Binder mutations against ribosomal-protein-alanine acetyltransferase

The target is ribosomal-protein-alanine acetyltransferase from Clostridia, or possibly one domain of it.

Target sequence: MQIQEVFDQKVKSDICNIILRELPDWFGVEASIVDYVSKVKTMPFYAVFDEQTPVGFVAIKIHNTYTAEVCVMGVINRYQRGGLGTRLISAVEEYCCSNNFEFLTVKTLADTVQYEPYERTRRFYHKMGFVPLEIFPLHWDEENPCLFMAKKL

Starting minibinder sequence: NEYLSDEEQEELIAEFAAEAEAMSDEELREAREEGKEEIKELVDEIRALGRRDPEAERELAIKRLRMRIYISESRARRGGDPNDPEFRRRQRQ

This is the structural model for those sequences.
């Protein structure tokens, strides 16, 4: 399975739409999916393919000359135990280092409630070297505080 | 990108892809190293200014797009796993 950058805006939005809709445990709000599908069109975007079928992706948001962010990523459930998330993050890191970024950040759900899918997500980012910086209680809403994490590159 | 129209990006992608395809593996590696240094220099200038410079930001966006295309070509030449020695490099003829 190969990781490649996708440049075509429609292909990016199609991949994002297909994969996020197969991950309802993380992406269960229609308005959020629609927003991601629109936003990724103009972002650096890496996908992993099983032959011609996309099975995972990551989109990168650029904040400033210092900082890039994992805007959204997903790996289809069947493929989640094969190290594809690690390979997608590695592709993001190559992009960031080649383009002189110093920090890679991510926003995820804080541990305000016991919810296993996001516990796995937080463990994954910790394994990738992200550390928590701050919780933003109102970034999304009071019931879904945002954990802001960063990795020094 | 707020500094490049979609039409400008499409034109630049095609131009940089053709440029990258024409390079040998060694030329592509050297172009990526030079591009990384050019990006660093421009980033240092932008950071030192302390205010937005739309022309510098546009130039940075173009250099970064070129780097993305060069990296994409390098990945295509390796044919998969970047850590697999058997796919490390092929001469372009």
């Amino acid at each position: 399975m190969q990781i490649q950058e996708v440049f075509d805006q429609k292909v990016k939005s199609d991949i994002c739409n297909i994969i996020l809709r197969e991950l309802p445990d993380w992406f269960g709000v229609e308005a959020s999916i629609v927003d991601y599908v629109s936003k990724v069109k103009t972002m650096p975007f890496y996908a992993v393919f099983d032959e011609q079928t996309p099975v995972g992706f990551v989109a990168i948001k650029i904040h400033n000359t210092y900082t890039a962010e994992v805007c959204v990523m997903g790996v289809i459930n069947r493929y989640q135990r094969g190290g594809l998330g690690t390979r997608l993050i590695s592709a993001v890191e190559e992009y960031c280092c080649s383009n002189n970024f110093e920090f890679l950040t991510v926003k995820t759900l804080a541990d305000t409630v016991q919810y296993e899918p996001y516990e796995r997500t937080r463990r994954f980012y910790h394994k990738m070297g992200f550390v928590p910086l701050e919780i933003f209680p109102l970034h999304w809403d009071e019931e879904n505080p945002c954990l802001f994490m960063a990795k020094k590159l | 990108n707020e500094y490049l129209s979609d039409e400008e990006q499409e034109e630049l992608i095609a131009e940089f892809a053709a440029e990258a395809e024409a390079m040998s593996d060694e030329e592509l590696r050297e172009a990526r190293e030079e591009g990384k240094e050019e990006i660093k220099e421009l980033v240092d200038e932008i950071r030192a200014l302390g205010r937005r410079d739309p022309e510098a930001e546009r130039e940075l966006a173009i250099k970064r797009l070129r780097m993305r295309i060069y990296i994409s070509e390098s990945r295509a030449r390796r044919g998969g796993d970047p850590n697999d020695p058997e796919f490390r490099r092929r001469q372009r003829q």

All structures and binding outcomes here are computer predictions, and none has been measured.

What happens when the starting binder takes the mutation M to H at position 67, in its third helix? Predicted affinity falls, and the starting design remains the parent sequence. M67 rests against the target's S98, whereas histidine finds no lasting partner. The binder shifts, making some new contacts but losing others, including the salt bridge from its R32 to the target's E94. A flexible, nonpolar chain probably fits here more easily than a polar ring.

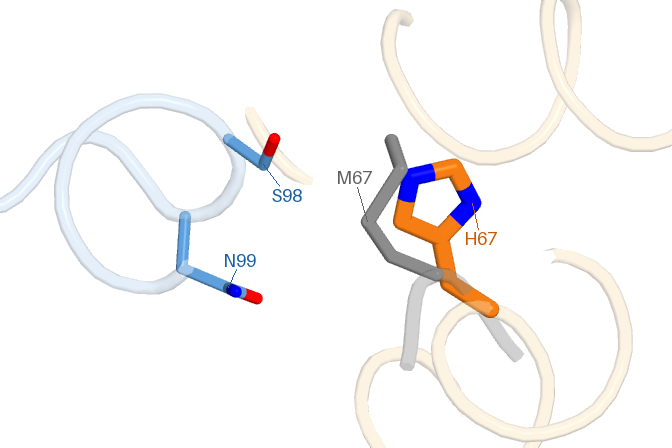
M to H at position 67 near target S98 and N99, with the old side chain gray, the new one orange and target residues blue. The close-ups each come from a single predicted structure, whose polar contacts are dashed; the text counts only contacts that most of the models share.

How does the binder fare with R to F at position 47, in the second helix, and Q to L at position 91, in the fourth? It is a better predicted binder and becomes the parent sequence. F47 keeps arginine's contact with target Y66 but gives up hydrogen bonds to T65 and N100 and a salt bridge with E102. As the binder repositions, its V43 meets target Y66, and its E57 and R64 form hydrogen bonds to target T65. Neither residue at position 91 holds a steady contact in these structures, and the gain cannot be assigned to either mutation.

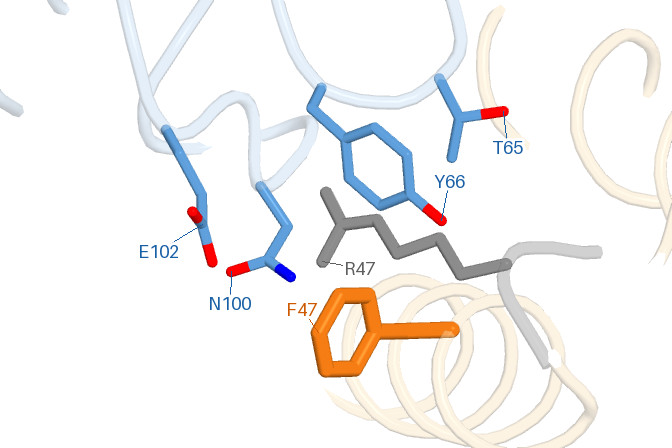
R to F at position 47, with target T65, Y66, N100 and E102.

What follows from F back to R at position 47, R to L at position 75 and A to W at position 76? Predicted affinity rises, and all three are carried forward. R47 recovers its bonds to target T65 and E102. In the third helix, L75 exchanges a salt bridge with target E94 and contact with A91 for packing against Q4 and Y46. W76 lies against target Q4, which alanine only grazes, and adds a backbone hydrogen bond to it. Fuller coverage of Q4 may explain the gain, though no mutation is tested alone.

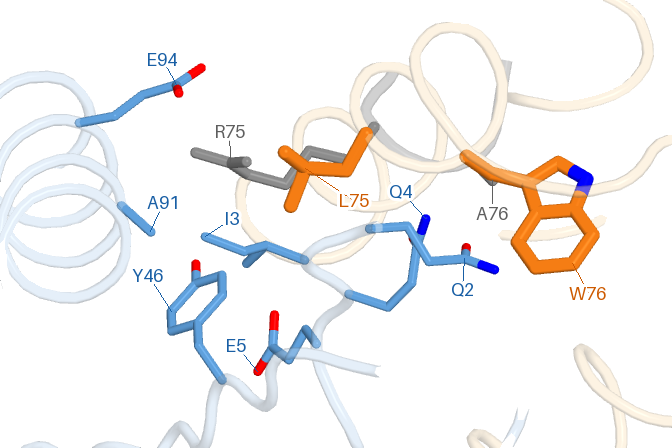
R to L at position 75 and A to W at position 76, with target Q4, Y46, A91 and E94.

Does R to K at position 47 matter, given that both are positive? The mutation is predicted to be helpful and enters the parent sequence. Lysine keeps the contact with target Y66 and the salt bridge with E102 but lets go of T65. Binder V43 now packs against target T65 and Y66, and binder E57 regains its hydrogen bond to T65. The slimmer side chain may supply the charge while leaving its neighbors room to settle.

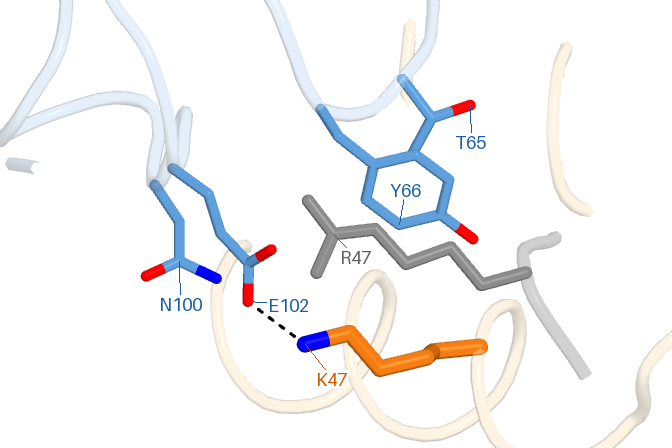
R to K at position 47, beside target T65, Y66, N100 and E102.

What is the effect of I to A at position 13, W to L at position 76 and F to R at position 87? Together they are predicted to destabilize the complex and are dropped. Position 13, in the first helix, has no steady partner either way. L76 loses tryptophan's packing against target Q4. In the fourth helix, F87 lies against target F49 and Q52, and arginine trades this for a hydrogen bond to Q4. Either loss of packing could be responsible.

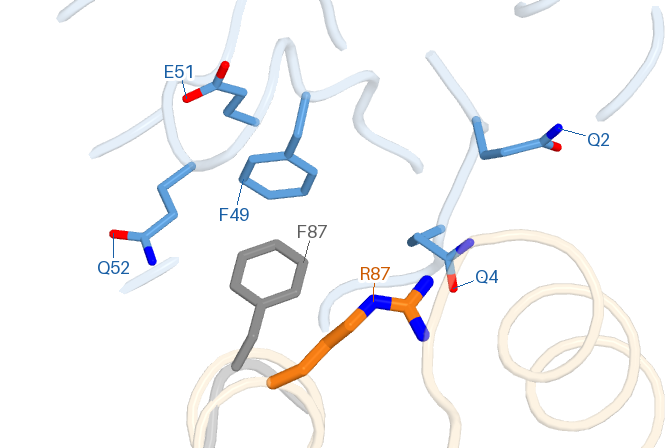
F to R at position 87, with target Q4, F49 and Q52.

How does R to Q at position 64, in the third helix, compare with the parent sequence? It gives a poorer predicted binder, so arginine stays. R64 hydrogen-bonds to the target backbone at T65 and N99 and lies against N99 and F101. Glutamine keeps only the N99 contacts, and binder E57 also loses its bond to target T65. Arginine's length and multiple hydrogen-bond donors appear to let it bridge both parts of this site.

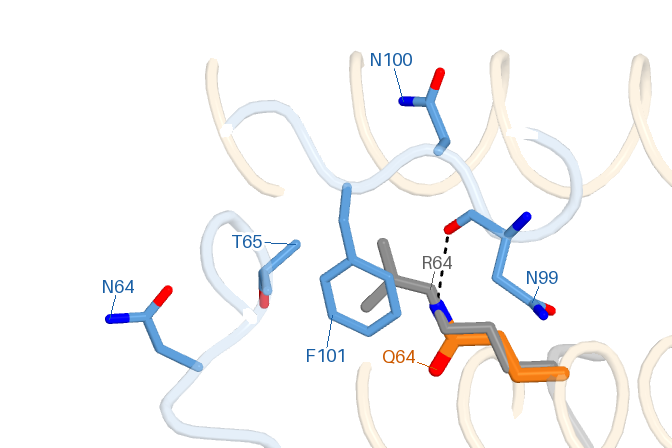
R to Q at position 64, with target T65, N99 and F101.

What about R to N at position 64 with W to Q at position 76? Predicted affinity falls sharply, and neither is kept. N64 still touches target N99 but makes neither of arginine's backbone hydrogen bonds, while Q76 loses hold of target Q4. The binder shifts, and its V43 and E57 come away from target T65. Weakening two separate attachment points at once could account for the size of the drop.

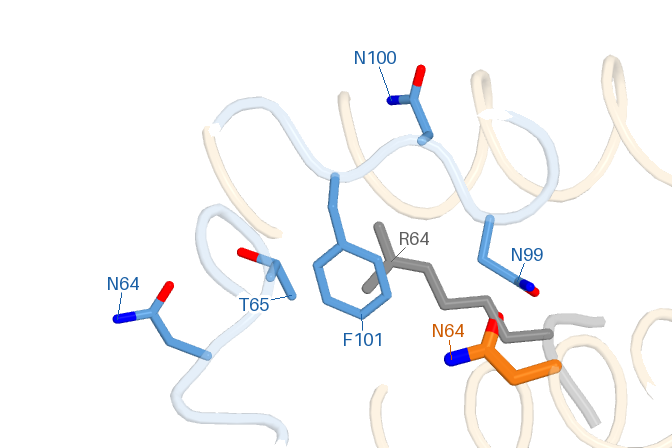
R to N at position 64, with target T65, N99 and F101.

What does I to M at position 71, in the third helix, do? It is predicted to be harmless but brings no clear gain, so isoleucine stays. I71 only brushes the target, whereas methionine settles against Y46, A91, E94 and Y95 there. Binder M67 meanwhile loses contact with target N99, which may offset the added packing. A side chain can touch more of the target without improving the prediction.

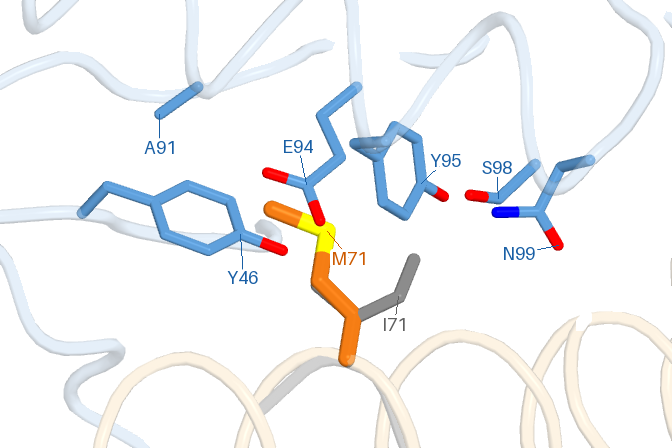
I to M at position 71, among target Y46, A91, E94 and Y95.

How does a trial of K to F at position 47, F to S at position 87 and L to K at position 91 turn out? The set is predicted to be harmful and is discarded. F47 touches target Y66 but cannot pair with E102. In the parent sequence, L91 now nestles against target Q4 and F49, with its backbone hydrogen-bonded to that of F7 and D8. Neither K91 nor S87 keeps a steady contact, suggesting that the surface around target F49 prefers nonpolar partners.

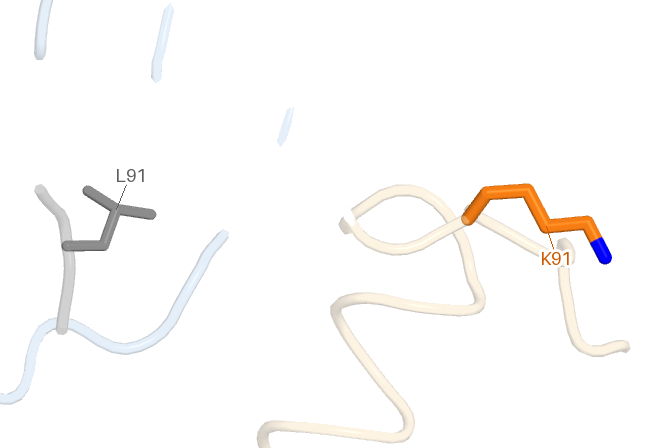
L to K at position 91, with the old binder laid onto the new pose and no target residue near enough to draw.

What comes of R to K at position 32, in the second helix? Predicted affinity is about the same, and the parent sequence keeps arginine. R32 forms a salt bridge with target E94, which the shorter lysine scarcely reaches. This bridge seems to contribute little, perhaps because binder R78 also pairs with E94.

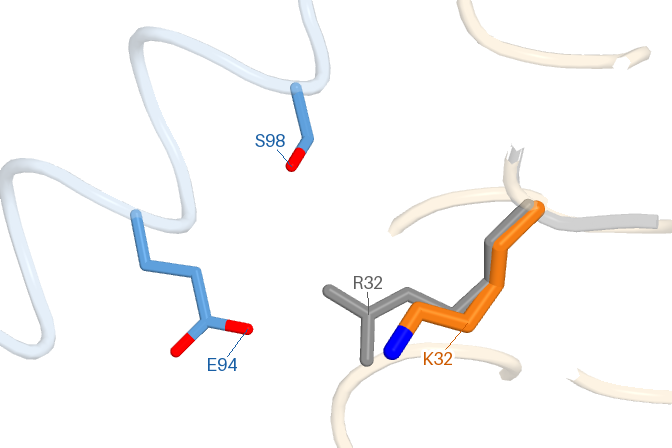
R to K at position 32, near target E94 and S98.

How does the complex respond to V to T at position 43, in the second helix, and W to L at position 76? The pair is predicted to destabilize it greatly and is not retained. Threonine is close to valine in shape but carries a hydroxyl. It keeps contact with target T65 and gains a hydrogen bond to N100, but loses Y66. L76 preserves both kinds of contact with target Q4 in this trial. Lost nonpolar packing on Y66 may matter, though the contacts do not fully explain so large a drop.

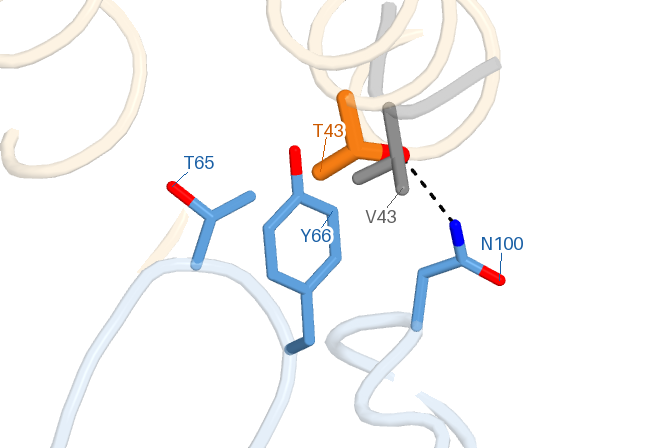
V to T at position 43, with target T65, Y66 and N100.

What results from S to A at position 72, G to A at position 79 and L to R at position 91? The variant is a poorer predicted binder and is set aside. In the third helix, A72 keeps serine's contact with target F7, and A79 gains packing against target Q2. R91, however, holds none of leucine's contacts, and binder F87 separates from target F49. Placing a charge at position 91 is the likeliest cause, although it is not isolated.

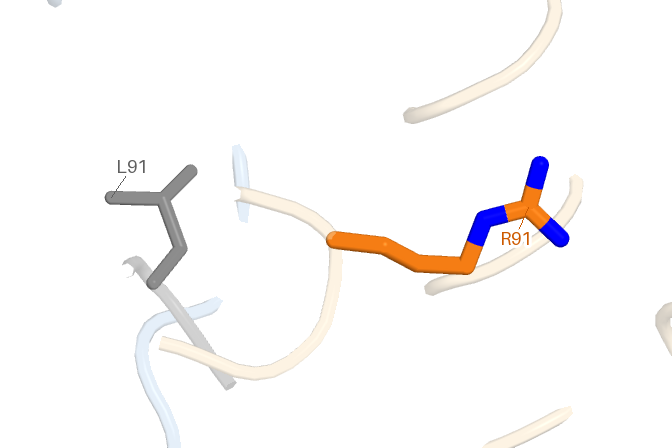
L to R at position 91, with the old binder overlaid on the new pose and no target residue within drawing range.

Does Q to Y at position 93, at the binder's C-terminal end, make a difference? Predicted affinity hardly moves, and glutamine stays. Both side chains only skim target D8, so the aromatic ring apparently finds little to pack against from this loop.

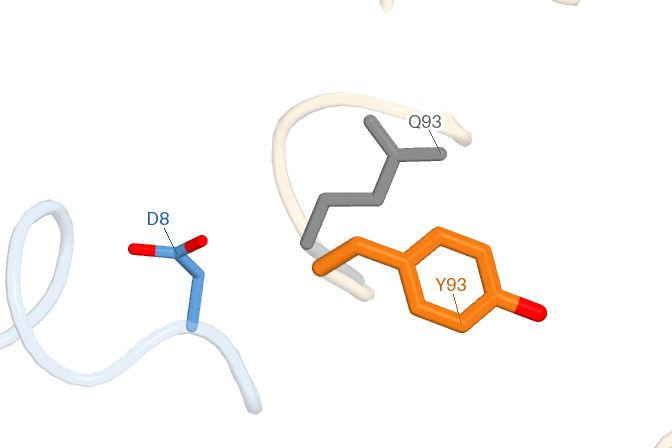
Q to Y at position 93, near target D8.

Where do K to R at position 47, F to Y at position 87 and L to R at position 91 leave the design? It is a much poorer predicted binder, and the parent sequence stands. R47 bonds to target T65 again while binder V43 and E57 lose their contacts there, reversing the earlier lysine trial. Neither Y87 nor R91 engages the target steadily, so an aromatic ring at position 87 is not enough in this combination. Losses in both regions probably add up.

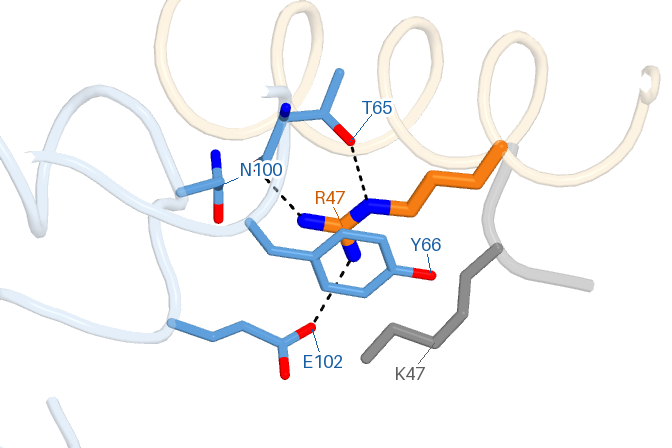
K to R at position 47, with target T65, Y66, N100 and E102.

What happens with V to T at position 43, W to T at position 76 and F to W at position 87? Predicted affinity falls steeply, and none is carried forward. T43 again swaps packing against target Y66 for a hydrogen bond to N100. T76 and W87 have no lasting contacts, and binder D84 and R90 lose their hydrogen bonds to target Q52. Threonine may be too small at position 76 and tryptophan too bulky at 87, but the effects cannot be separated.

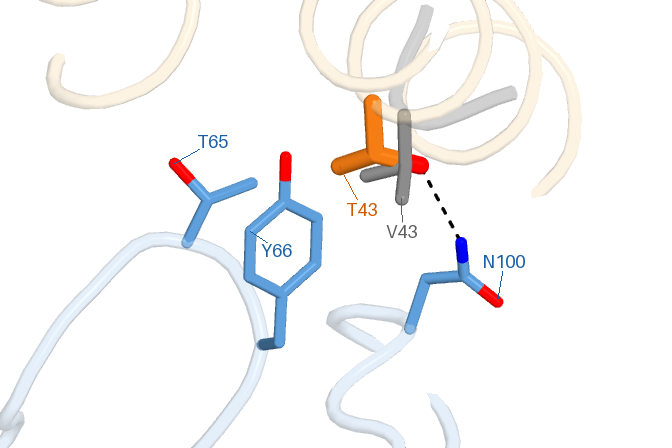
V to T at position 43, beside target T65, Y66 and N100.

How does G to Q at position 79 fare? It is predicted to be harmless, with no clear benefit, so glycine remains. G79 makes only glancing contact with target Q2 and Q4. Glutamine lies against Q2 and hydrogen-bonds to the target's I3 backbone and the target's R87. These bonds may do little more than replace bonds to water, though the contacts alone do not explain the flat result.

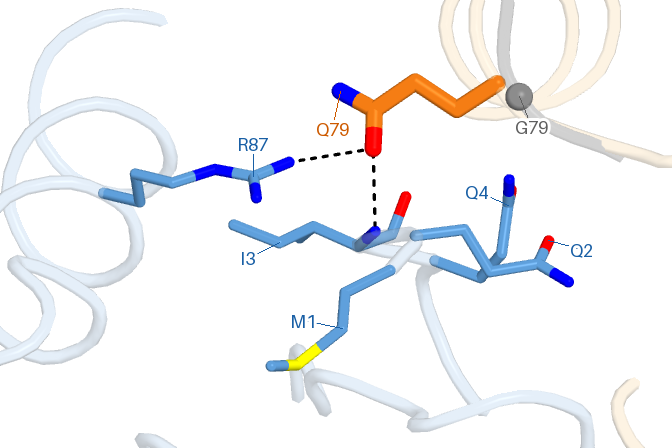
G to Q at position 79, with target Q2, I3, Q4 and R87.

What is the outcome of K to L at position 40, in the second helix, with F to I at position 87? The pair is predicted to be harmful and is left out. L40 touches target N100 just as lysine does. I87 keeps target Q52 but loses F49, and binder W76 and R90 lose contacts with target Q4 and Q52, respectively. Branched isoleucine may lack the reach and flat face of phenylalanine, although a cost at position 40 cannot be excluded.

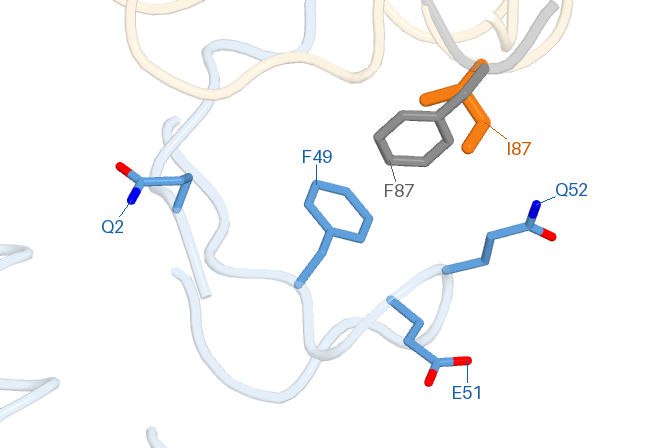
F to I at position 87, with target Q2, F49, E51 and Q52.

What do W to N at position 76 and G to L at position 79 do together? They are predicted to destabilize the complex severely and are not adopted. L79 packs against target Q2 and Q4, but N76 hardly reaches Q4, and binder L75 and L91 lose contacts with it too. Extra bulk at position 79 apparently cannot stand in for the broad tryptophan ring.

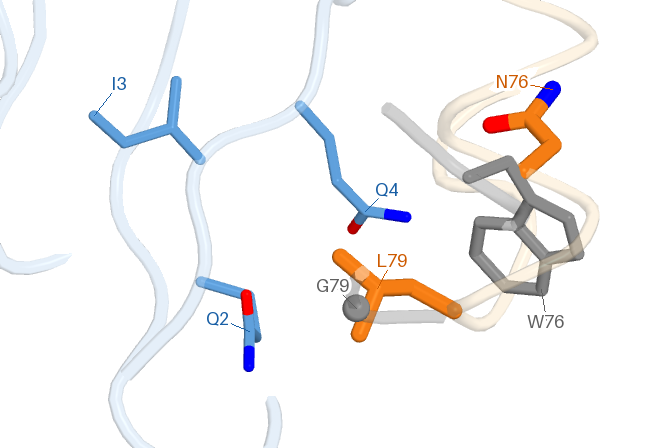
W to N at position 76 and G to L at position 79, with target Q2, I3 and Q4.

The best design overall comes from the fourth trial. It carries R to K at position 47, R to L at position 75, A to W at position 76 and Q to L at position 91. It is a far better predicted binder than the start, and its interface is modelled with confidence.

Final sequence: NEYLSDEEQEELIAEFAAEAEAMSDEELREAREEGKEEIKELVDEIKALGRRDPEAERELAIKRLRMRIYISESLWRRGGDPNDPEFRRRLRQ

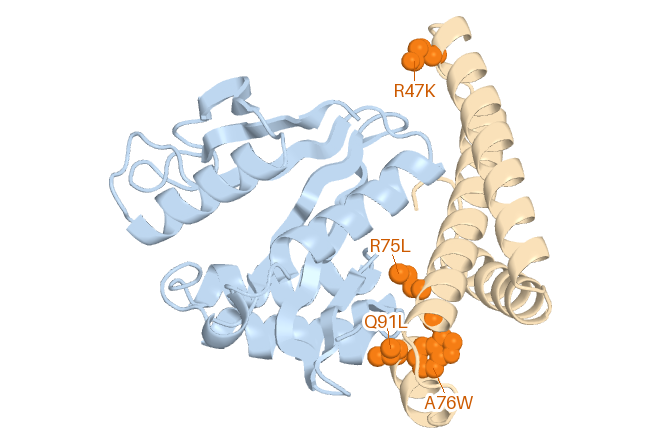
The whole final complex, with the target pale blue, the binder pale orange and side chains that differ from the start as orange spheres.

The predictions favor a binder that holds several neighboring patches at once. Around target T65, Y66 and E102, they favor nonpolar valine at binder position 43 and lysine over arginine at 47. Along target S98 to F101, they favor a long hydrogen-bond donor, arginine, at binder position 64 and flexible methionine at 67. Around target Q4, Y46 and F49, they favor nonpolar bulk from binder L75, W76, F87 and L91. Single mutations support the choices at 47, 64 and 67, while the rest are inferred from combined changes. Binder R68 and I69 also lie against target F7 but are never varied.

The predictions disfavor shortening R64, placing histidine at 67, and combinations that make position 43 polar, shrink W76, replace F87 or put a positive charge at 91. The single mutations tried at 32, 71, 79 and 93 leave predicted affinity about level, even where they add contacts.